Biochemist: The target is a thioredoxin-related protein from Leuconostoc.

Target sequence: MEKVFYNSFNELKHKIKNGKYVLVFTADWCGDCKFIEPVLPEIENTFREYQFINIDTDKNMHIARSLNIFGIPSFVVYDSGKEIDRLVNKDRKTKNEIISFIDQAIER

Starting nanobody, numbered sequentially along the chain: QVQLQESGGGLVQPGGSLRLSCAASGTDFSESRMGWYRQAPGKERELVASIYPHGGTRYAESVEGRFTISRDNVKNTLYLQMNSLKPEDTAMYYCRDKGEDSWGQGTQVTVSS

A model of the two together, with the target as the first chain:
């Protein structure tokens, strides 16, 4: 999973303008993020047509604020620059919940 | 190029059972997200069930507990076991490789007295 820093939200928007992306919002202090870390590779393999980008909220606070990311870990699904759906909250999430969310988002 | 062929549809009485099959080729079947969809006359196509690589399944609420999706990675075949069938289950049923967005031609299921 690619871990990146962007100078602006516009830079991220250019990166994801074309193609299929899942943005994963995390932080190093986040216990619930560490809980899902072992299963993220399996989730990526389940959705191989999507590129997963790990966005550290402490290093990218401007992006987190612009997207109203009010809890972590959180997931935002993009297709061709358009947000399809989001799972944004502070709750602990399981592998099956994340897979179900992404699959439902793609179905719309 | 992915090719999908459904079979096993037919006419069945309410309360009956059917097993649908979908033979797949031209794909890495064991790593594919697969699904069954259905479309009744005059209605939009809807998801019935999904199966993911390495297990994991998801069902529409209307079929949960009655239908079972499964796969055979040796035969590259997707299945839908349909029990306790109702007239509302009458539809054309389609197999889909969700990652490749590839569809079969469908198999008709009709539940009627």
């Amino acid at each position: 999973m690619e871990k990146v820093f962007y100078n602006s939200f516009n830079e991220l928007k250019h990166k994801i303008k074309n193609g299929k992306y899942v943005l994963v919002f995390t932080a190093d202090w986040c216990g619930d993020c560490k809980f899902i870390e072992p299963v993220l590779p399996e989730i990526e393999n389940t959705f191989r047509e999507y590129q997963f980008i790990n966005i550290d909220t402490d290093k990218n606070m401007h992006i987190a604020r612009s997207l109203n990311i009010f809890g972590i870990p959180s997931f935002v699904v993009y297709d061709s620059g358009k947000e399809i759906d989001r799972l944004v909250n502070k709750d602990r999430k399981t592998k099956n919940e994340i897979i179900s969310f992404i699959d439902q988002a793609i179905e719309r | 190029q992915v090719q999908l062929q459904e079979s096993g549809g037919g006419l069945v009485q309410p309360g009956g059972s059917l097993r649908l099959s979908c033979a797949a080729s031209g794909t890495d079947f064991s790593e594919s997200r697969m699904g069954w969809y259905r479309q009744a006359p005059g209605k939009e196509r809807e998801l019935v069930a999904s199966i993911y690589p390495h297990g994991g399944t998801r069902y529409a609420e209307s079929v949960e507990g009655r239908f079972t999706i499964s796969r055979d990675n040796v035969k590259n075949t997707l299945y839908l076991q349909m029990n306790s069938l109702k007239p509302e289950d009458t539809a054309m049923y389609y197999c889909r490789d969700k990652g490749e967005d590839s569809w079969g031609q469908g198999t008709q299921v009709t539940v009627s007295s």

Structural biologist: All structures and binding outcomes here are computer predictions, not measurements.

Biochemist: What does R58I+K98R do?

Structural biologist: It is predicted to be harmful. In the binder's CDR2, Arg58 lies against target Gln104, whereas isoleucine meets target Ile99, Ser100 and Asp103. Arg98 in CDR3 preserves lysine's salt bridges to target Asp103 and Glu107. But the binder shifts, and CDR1 loses polar links to target Asn45, Thr46 and Arg48, which new CDR2 contacts apparently cannot offset. The starting sequence remains the working design.

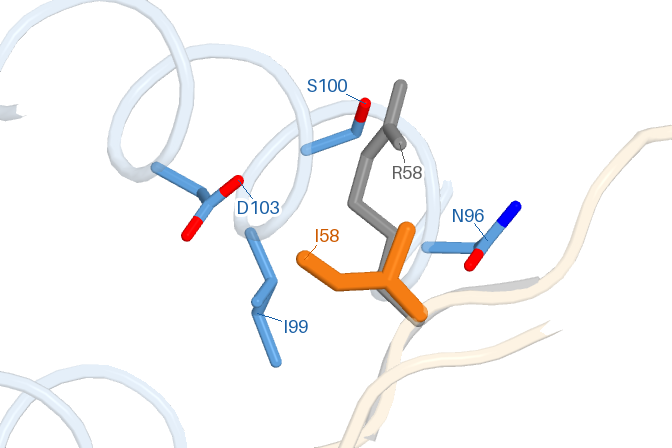
R58I near target Ile99, Ser100 and Asp103, with the old binder laid onto the new pose (old side chain gray, new orange, target residues blue). Here and below, any dashes link polar atoms that lie close in one sampled model; the description keeps to bonds found in a majority of the models.

Biochemist: And G99T+E100T, in CDR3?

Structural biologist: This pair is predicted to be helpful and becomes the working design. Binder Gly99 only grazes target Glu49, while threonine packs against target Arg48, although binder Asp28 loses its salt bridge to that arginine. Position 100 makes no lasting contact either way. The added packing may help, as may shedding a negative charge near an acidic surface.

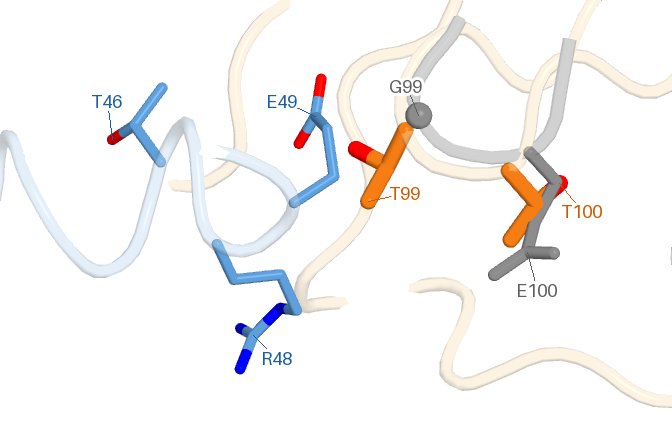
G99T+E100T beside target Thr46, Arg48 and Glu49.

Biochemist: How does Y52W+R96N fare?

Structural biologist: It is predicted to be very harmful, with no reliable binding pose. Binder Tyr52 in CDR2 packs on target Ile99 and Asp103 and hydrogen-bonds to the latter, while Arg96 in CDR3 pairs with target Glu107. Tryptophan may be too bulky, and asparagine cannot form a salt bridge. Either could be responsible.

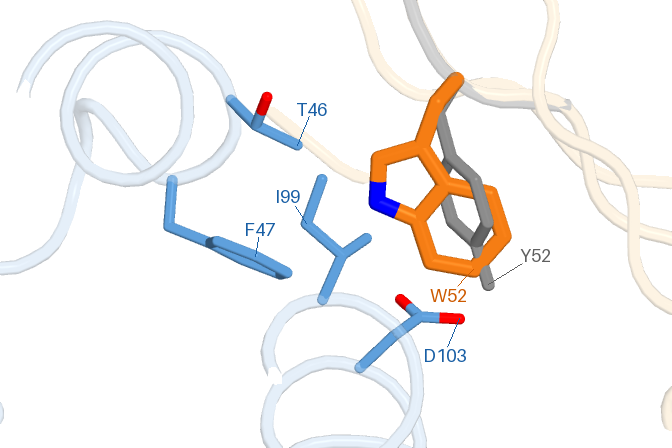
Y52W laid onto the earlier pose, near target Phe47, Ile99 and Asp103.

Biochemist: What about Y52V+R58S?

Structural biologist: The prediction is harmless, with essentially no change, so the working design stands. Valine still packs on target Ile99, but the links from both binder positions to Asp103 disappear, as does the contact with Gln104. Binder Ser32 gains a hydrogen bond to target Arg48, perhaps compensating. A nonpolar side chain seems workable at 52.

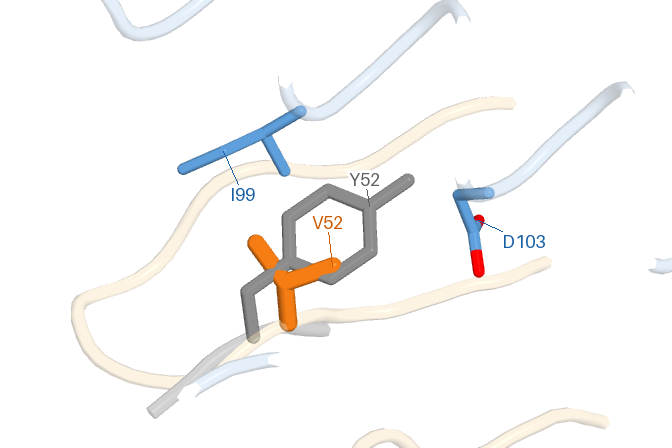
Y52V beside target Ile99 and Asp103.

Biochemist: What happens with S32N+H54Y?

Structural biologist: These swaps are predicted to be helpful, and both join the working design. In CDR1, Asn32 hydrogen-bonds to target Arg48, where serine has no stable contact; its amide oxygen is a natural partner for arginine. In CDR2, Tyr54 trades histidine's hydrogen bond to target Glu42 for one to Asn45 and packs against both. Binder Thr99 loses its packing on Arg48. Either swap could supply the gain.

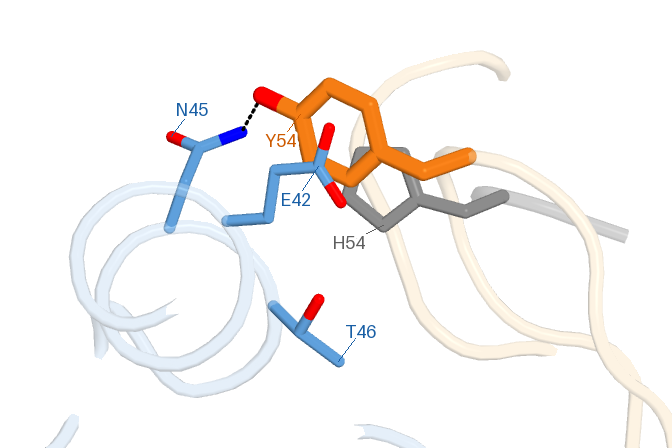
H54Y beside target Glu42, Asn45 and Thr46.

Biochemist: And R58S+R96S?

Structural biologist: That is predicted to be severely harmful, leaving no credible pose. The swaps remove the arginines that pair with target Asp103 and Glu107. Since R58S is tolerated alongside Y52V, and both variants lacking binder Arg96 lose their pose, I suspect Arg96 matters more.

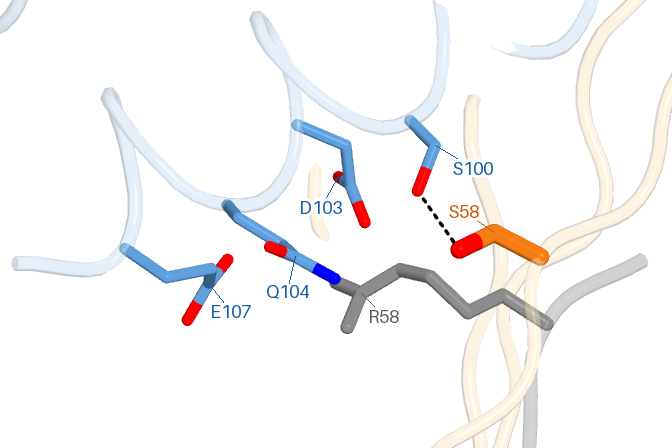
R58S near target Asp103, Gln104 and Glu107.

Biochemist: What does N32A+Y54H give?

Structural biologist: A variant predicted to be harmful. Alanine cannot keep the side-chain hydrogen bond to target Arg48, and the restored histidine touches target Glu42 but not Asn45. This undoes the polar links just gained, which plausibly explains the setback.

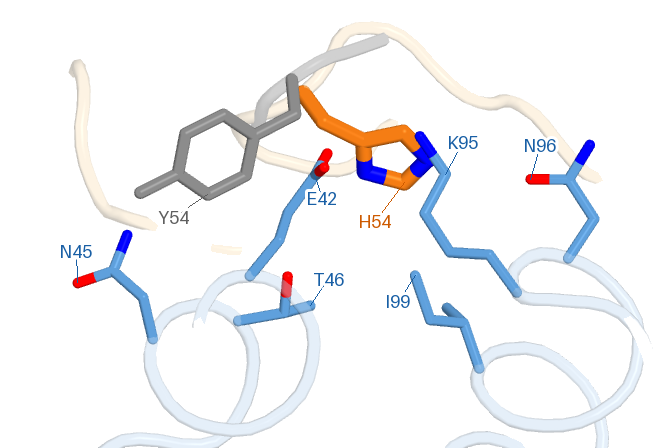
Y54H near target Glu42, Asn45 and Thr46.

Biochemist: How about E31T+Y52S?

Structural biologist: The pair is predicted to be highly harmful, and the binder has no dependable placement. Its Glu31, in CDR1, hydrogen-bonds to target Asn45 and, through the backbone, to Arg48. Threonine may be too short to reach Asn45, while serine at 52 offers little nonpolar surface to target Ile99.

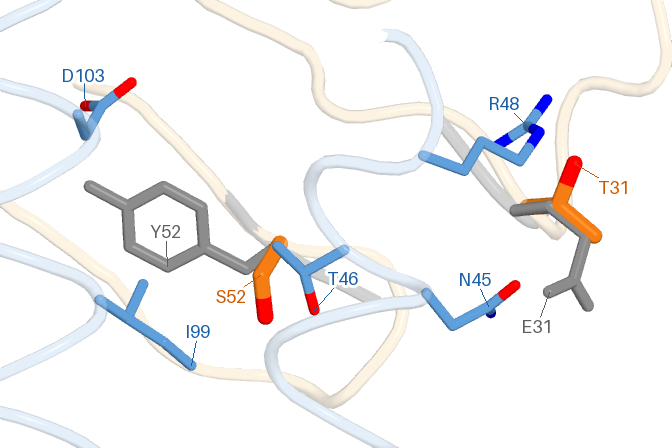
E31T+Y52S laid onto the earlier pose, near target Asn45, Arg48, Ile99 and Asp103.

Biochemist: And R33Y+R58I?

Structural biologist: It is predicted to be very harmful, again without a trustworthy pose. Binder Arg33 in CDR1 packs on target Thr46 and Phe47, hydrogen-bonds to the Thr46 backbone, and forms salt bridges with Glu49 and Asp103. Tyrosine has no charge to offer those acids. Arg58's bridge to Asp103 goes too, so the blame may be shared.

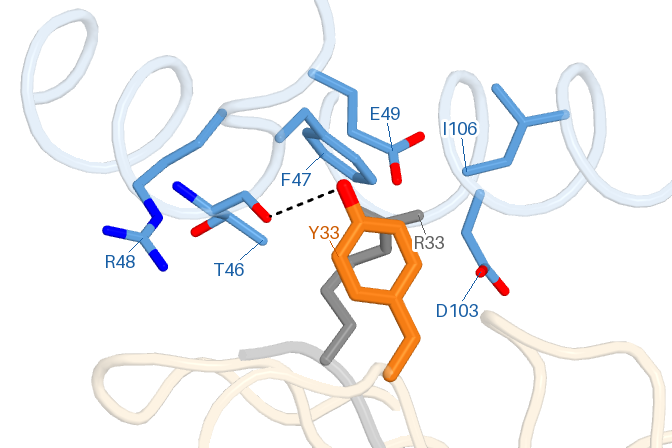
R33Y near target Thr46, Phe47, Glu49 and Asp103.

Biochemist: What comes of Y52R+K98Q?

Structural biologist: This variant is predicted to be strongly harmful. Binder Arg52 forms a salt bridge with target Asp103 but gives up the packing on Ile99, and neutral Gln98 loses lysine's bridges to Asp103 and Glu107. The binder shifts, gaining contacts at Glu107 while its Glu31 and Asn32 release target Asn45 and Arg48. Moving the positive charge apparently does not preserve its value.

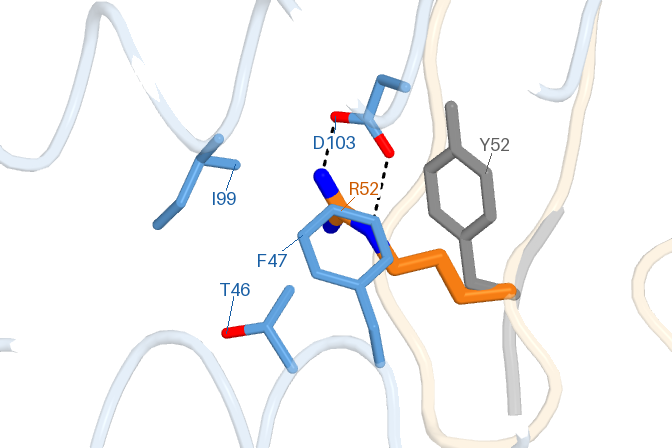
Y52R near target Thr46, Ile99 and Asp103, with the old binder laid onto the new pose.

Biochemist: What about N32E+R58L?

Structural biologist: Together they are predicted to be harmful. Binder Glu32 turns the hydrogen bond with target Arg48 into a salt bridge, and Ser50 gains a hydrogen bond to target Asp103. Leu58 still touches target Gln104 but cannot pair with Asp103. Both swaps make the binder more negative, which may suit this largely acidic site poorly.

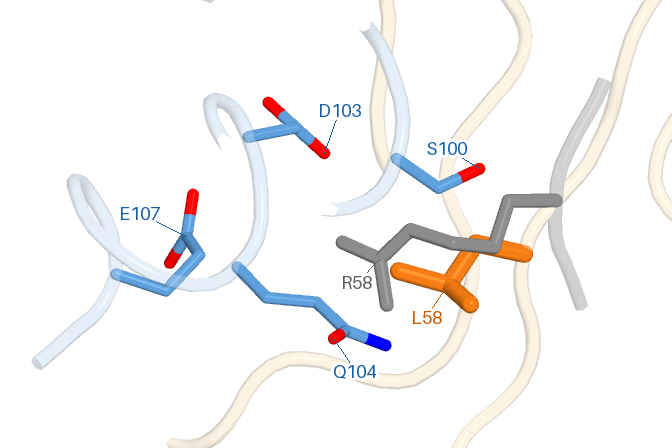
R58L near target Asp103, Gln104 and Glu107.

Biochemist: And R33Q+Y54V?

Structural biologist: The predicted effect is very harmful, with no convincing pose. Glutamine can hydrogen-bond but lacks arginine's reach and charge for target Glu49 and Asp103. Valine also removes the ring that rests on target Glu42 and Asn45. With both Arg33 replacements accompanying a lost pose, that binder residue is my main suspect.

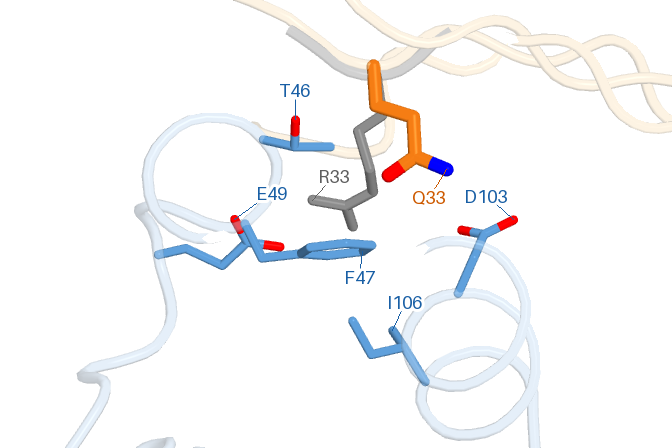
R33Q laid onto the earlier pose, near target Thr46, Glu49 and Asp103.

Biochemist: How does Y52H+T99H do?

Structural biologist: It is predicted to be markedly harmful. Binder His52 keeps contact with target Ile99 but not Asp103, and Pro53 comes away from target Thr46. Yet binder His99 packs on target Arg48 and hydrogen-bonds to Glu49, where threonine only brushes them. The contacts don't explain so large a drop.

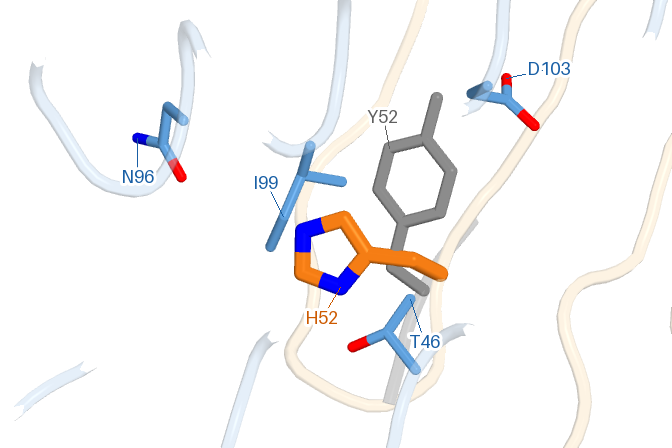
Y52H near target Thr46, Ile99 and Asp103.

Biochemist: What does Y52L+Y54G do?

Structural biologist: It is predicted to be helpful, and the working design takes both swaps. Leucine keeps the packing on target Ile99, a good nonpolar match, without touching Asp103. Glycine gives up target Glu42 and Asn45, and binder Pro53 leaves Thr46. Meanwhile, the binder's framework Leu47 settles against target Glu107 and its Thr99 regains Arg48. A slimmer, more flexible CDR2 may let the rest sit better.

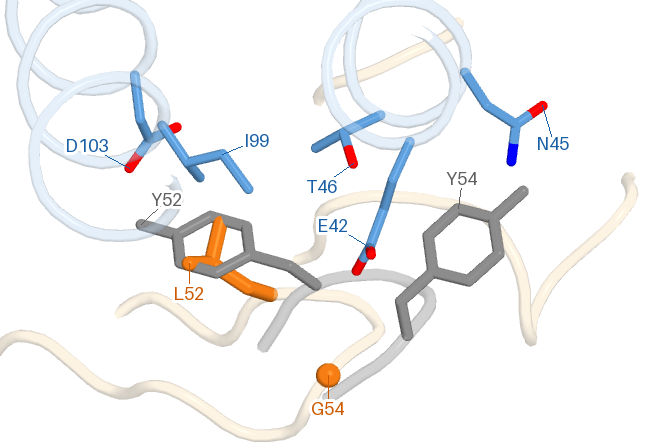
Y52L+Y54G near target Glu42, Asn45, Ile99 and Asp103.

Biochemist: And N32R+R58H?

Structural biologist: These are predicted to be harmful. Binder Arg32 puts a positive charge beside target Arg48 in place of a hydrogen bond, and Glu31 loses its backbone bond there. His58 drops the bridge to target Asp103 and scarcely reaches Gln104. A restored salt bridge from binder Asp28 to Arg48 apparently cannot make up for this.

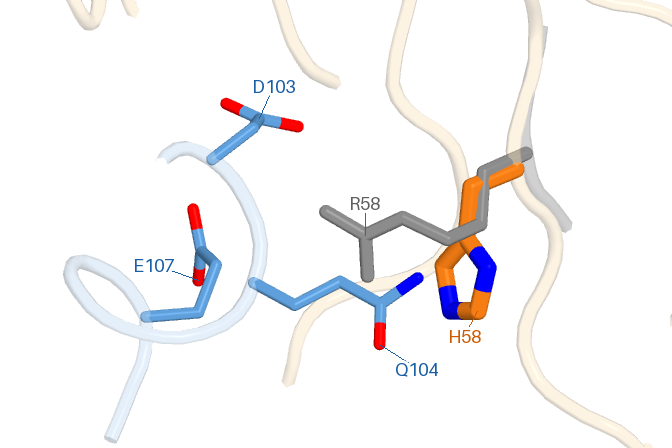
R58H near target Asp103, Gln104 and Glu107.

Biochemist: What about N32S+S50G?

Structural biologist: The variant is predicted to be harmful, though the contacts say little about why. Binder Ser32 still hydrogen-bonds to target Arg48, and Gly50 in CDR2 loses only a faint touch on target Asp103. Asparagine may offer better geometry, or glycine may loosen the binder's strand.

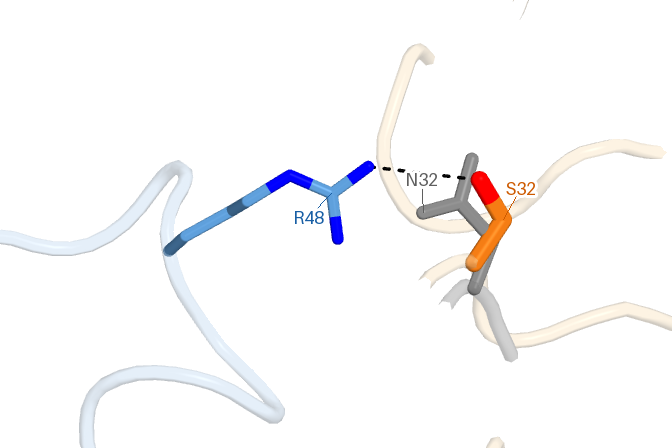
N32S beside target Arg48.

Biochemist: And S50L+R58K?

Structural biologist: That pair is predicted to be very harmful. Leu50, like serine, only skims target Asp103. Lys58 keeps the positive charge but loses the salt bridge to Asp103, and binder Leu47 leaves target Glu107. Lysine may miss arginine's geometry, or leucine may crowd its neighbors.

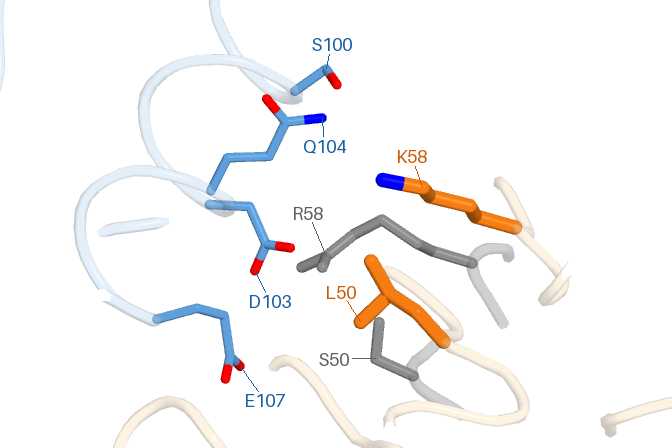
S50L+R58K near target Ser100, Asp103, Gln104 and Glu107.

Biochemist: How does N32S+R33S turn out?

Structural biologist: It is predicted to be severely harmful, and no reliable pose emerges. Serine at binder position 32 can still reach target Arg48 in other variants, so the likelier cause is losing Arg33. Serine there is too short to span target Glu49 and Asp103, and it is uncharged.

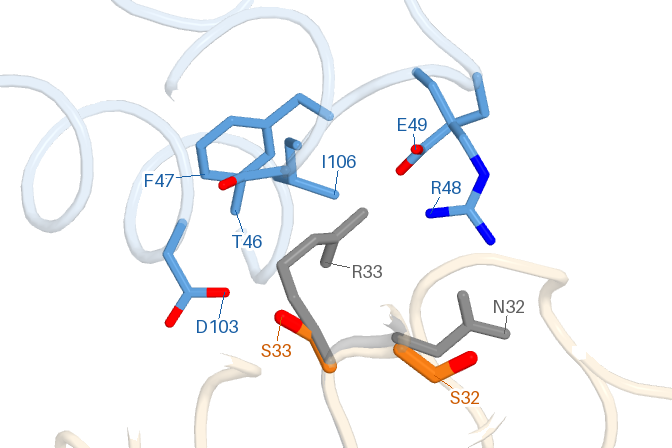
N32S+R33S laid onto the earlier pose, near target Arg48, Glu49 and Asp103.

Biochemist: What about E31L+D101G?

Structural biologist: The prediction is harmful. Binder Leu31 retains the backbone hydrogen bond to target Arg48, but its nonpolar side chain cannot keep the one to Asn45. Position 101 in CDR3 has no steady target contact before or after, although glycine could alter the loop.

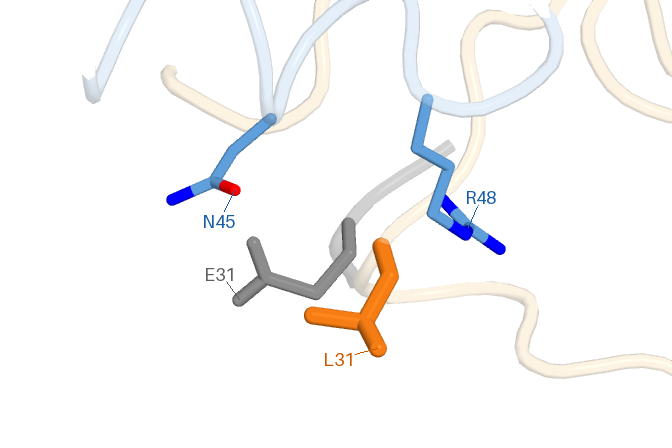
E31L beside target Asn45 and Arg48.

Biochemist: Which design comes out best overall?

Structural biologist: The one carrying S32N+Y52L+H54G+G99T+E100T relative to the start. It is predicted to bind far better, with moderate confidence in the modelled interface.

Final sequence: QVQLQESGGGLVQPGGSLRLSCAASGTDFSENRMGWYRQAPGKERELVASILPGGGTRYAESVEGRFTISRDNVKNTLYLQMNSLKPEDTAMYYCRDKTTDSWGQGTQVTVSS

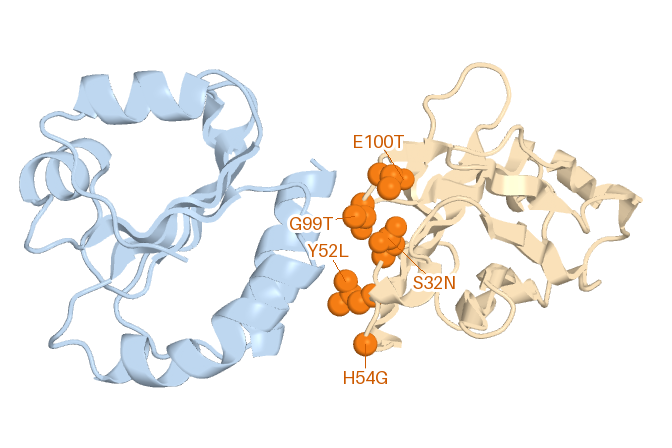
The whole final complex, with the target pale blue, the binder pale orange and side chains that differ from the start as orange spheres.

Biochemist: So what does this target want from a binder?

Structural biologist: The predictions favor positive side chains facing its acids: Arg33 between target Glu49 and Asp103, Lys98 between Asp103 and Glu107, and Arg58 at Asp103. They also favor keeping binder Arg96, although its bridge to Glu107 is not among the final contacts.

At target Asn45 and Arg48, they favor hydrogen-bonding partners, Glu31 and Asn32, with binder Thr99 packing alongside. Target Ile99 appears to suit a modest aliphatic residue such as Leu52, with a small glycine nearby at 54. Framework Tyr37 and Leu47 rest against target Glu107.

Swaps always come in pairs here, so individual effects are inferred. Still, the predictions argue against replacing binder Arg33 or Arg96, neutralizing Lys98, placing a positive charge beside target Arg48, or putting tryptophan, serine, histidine or arginine at binder position 52.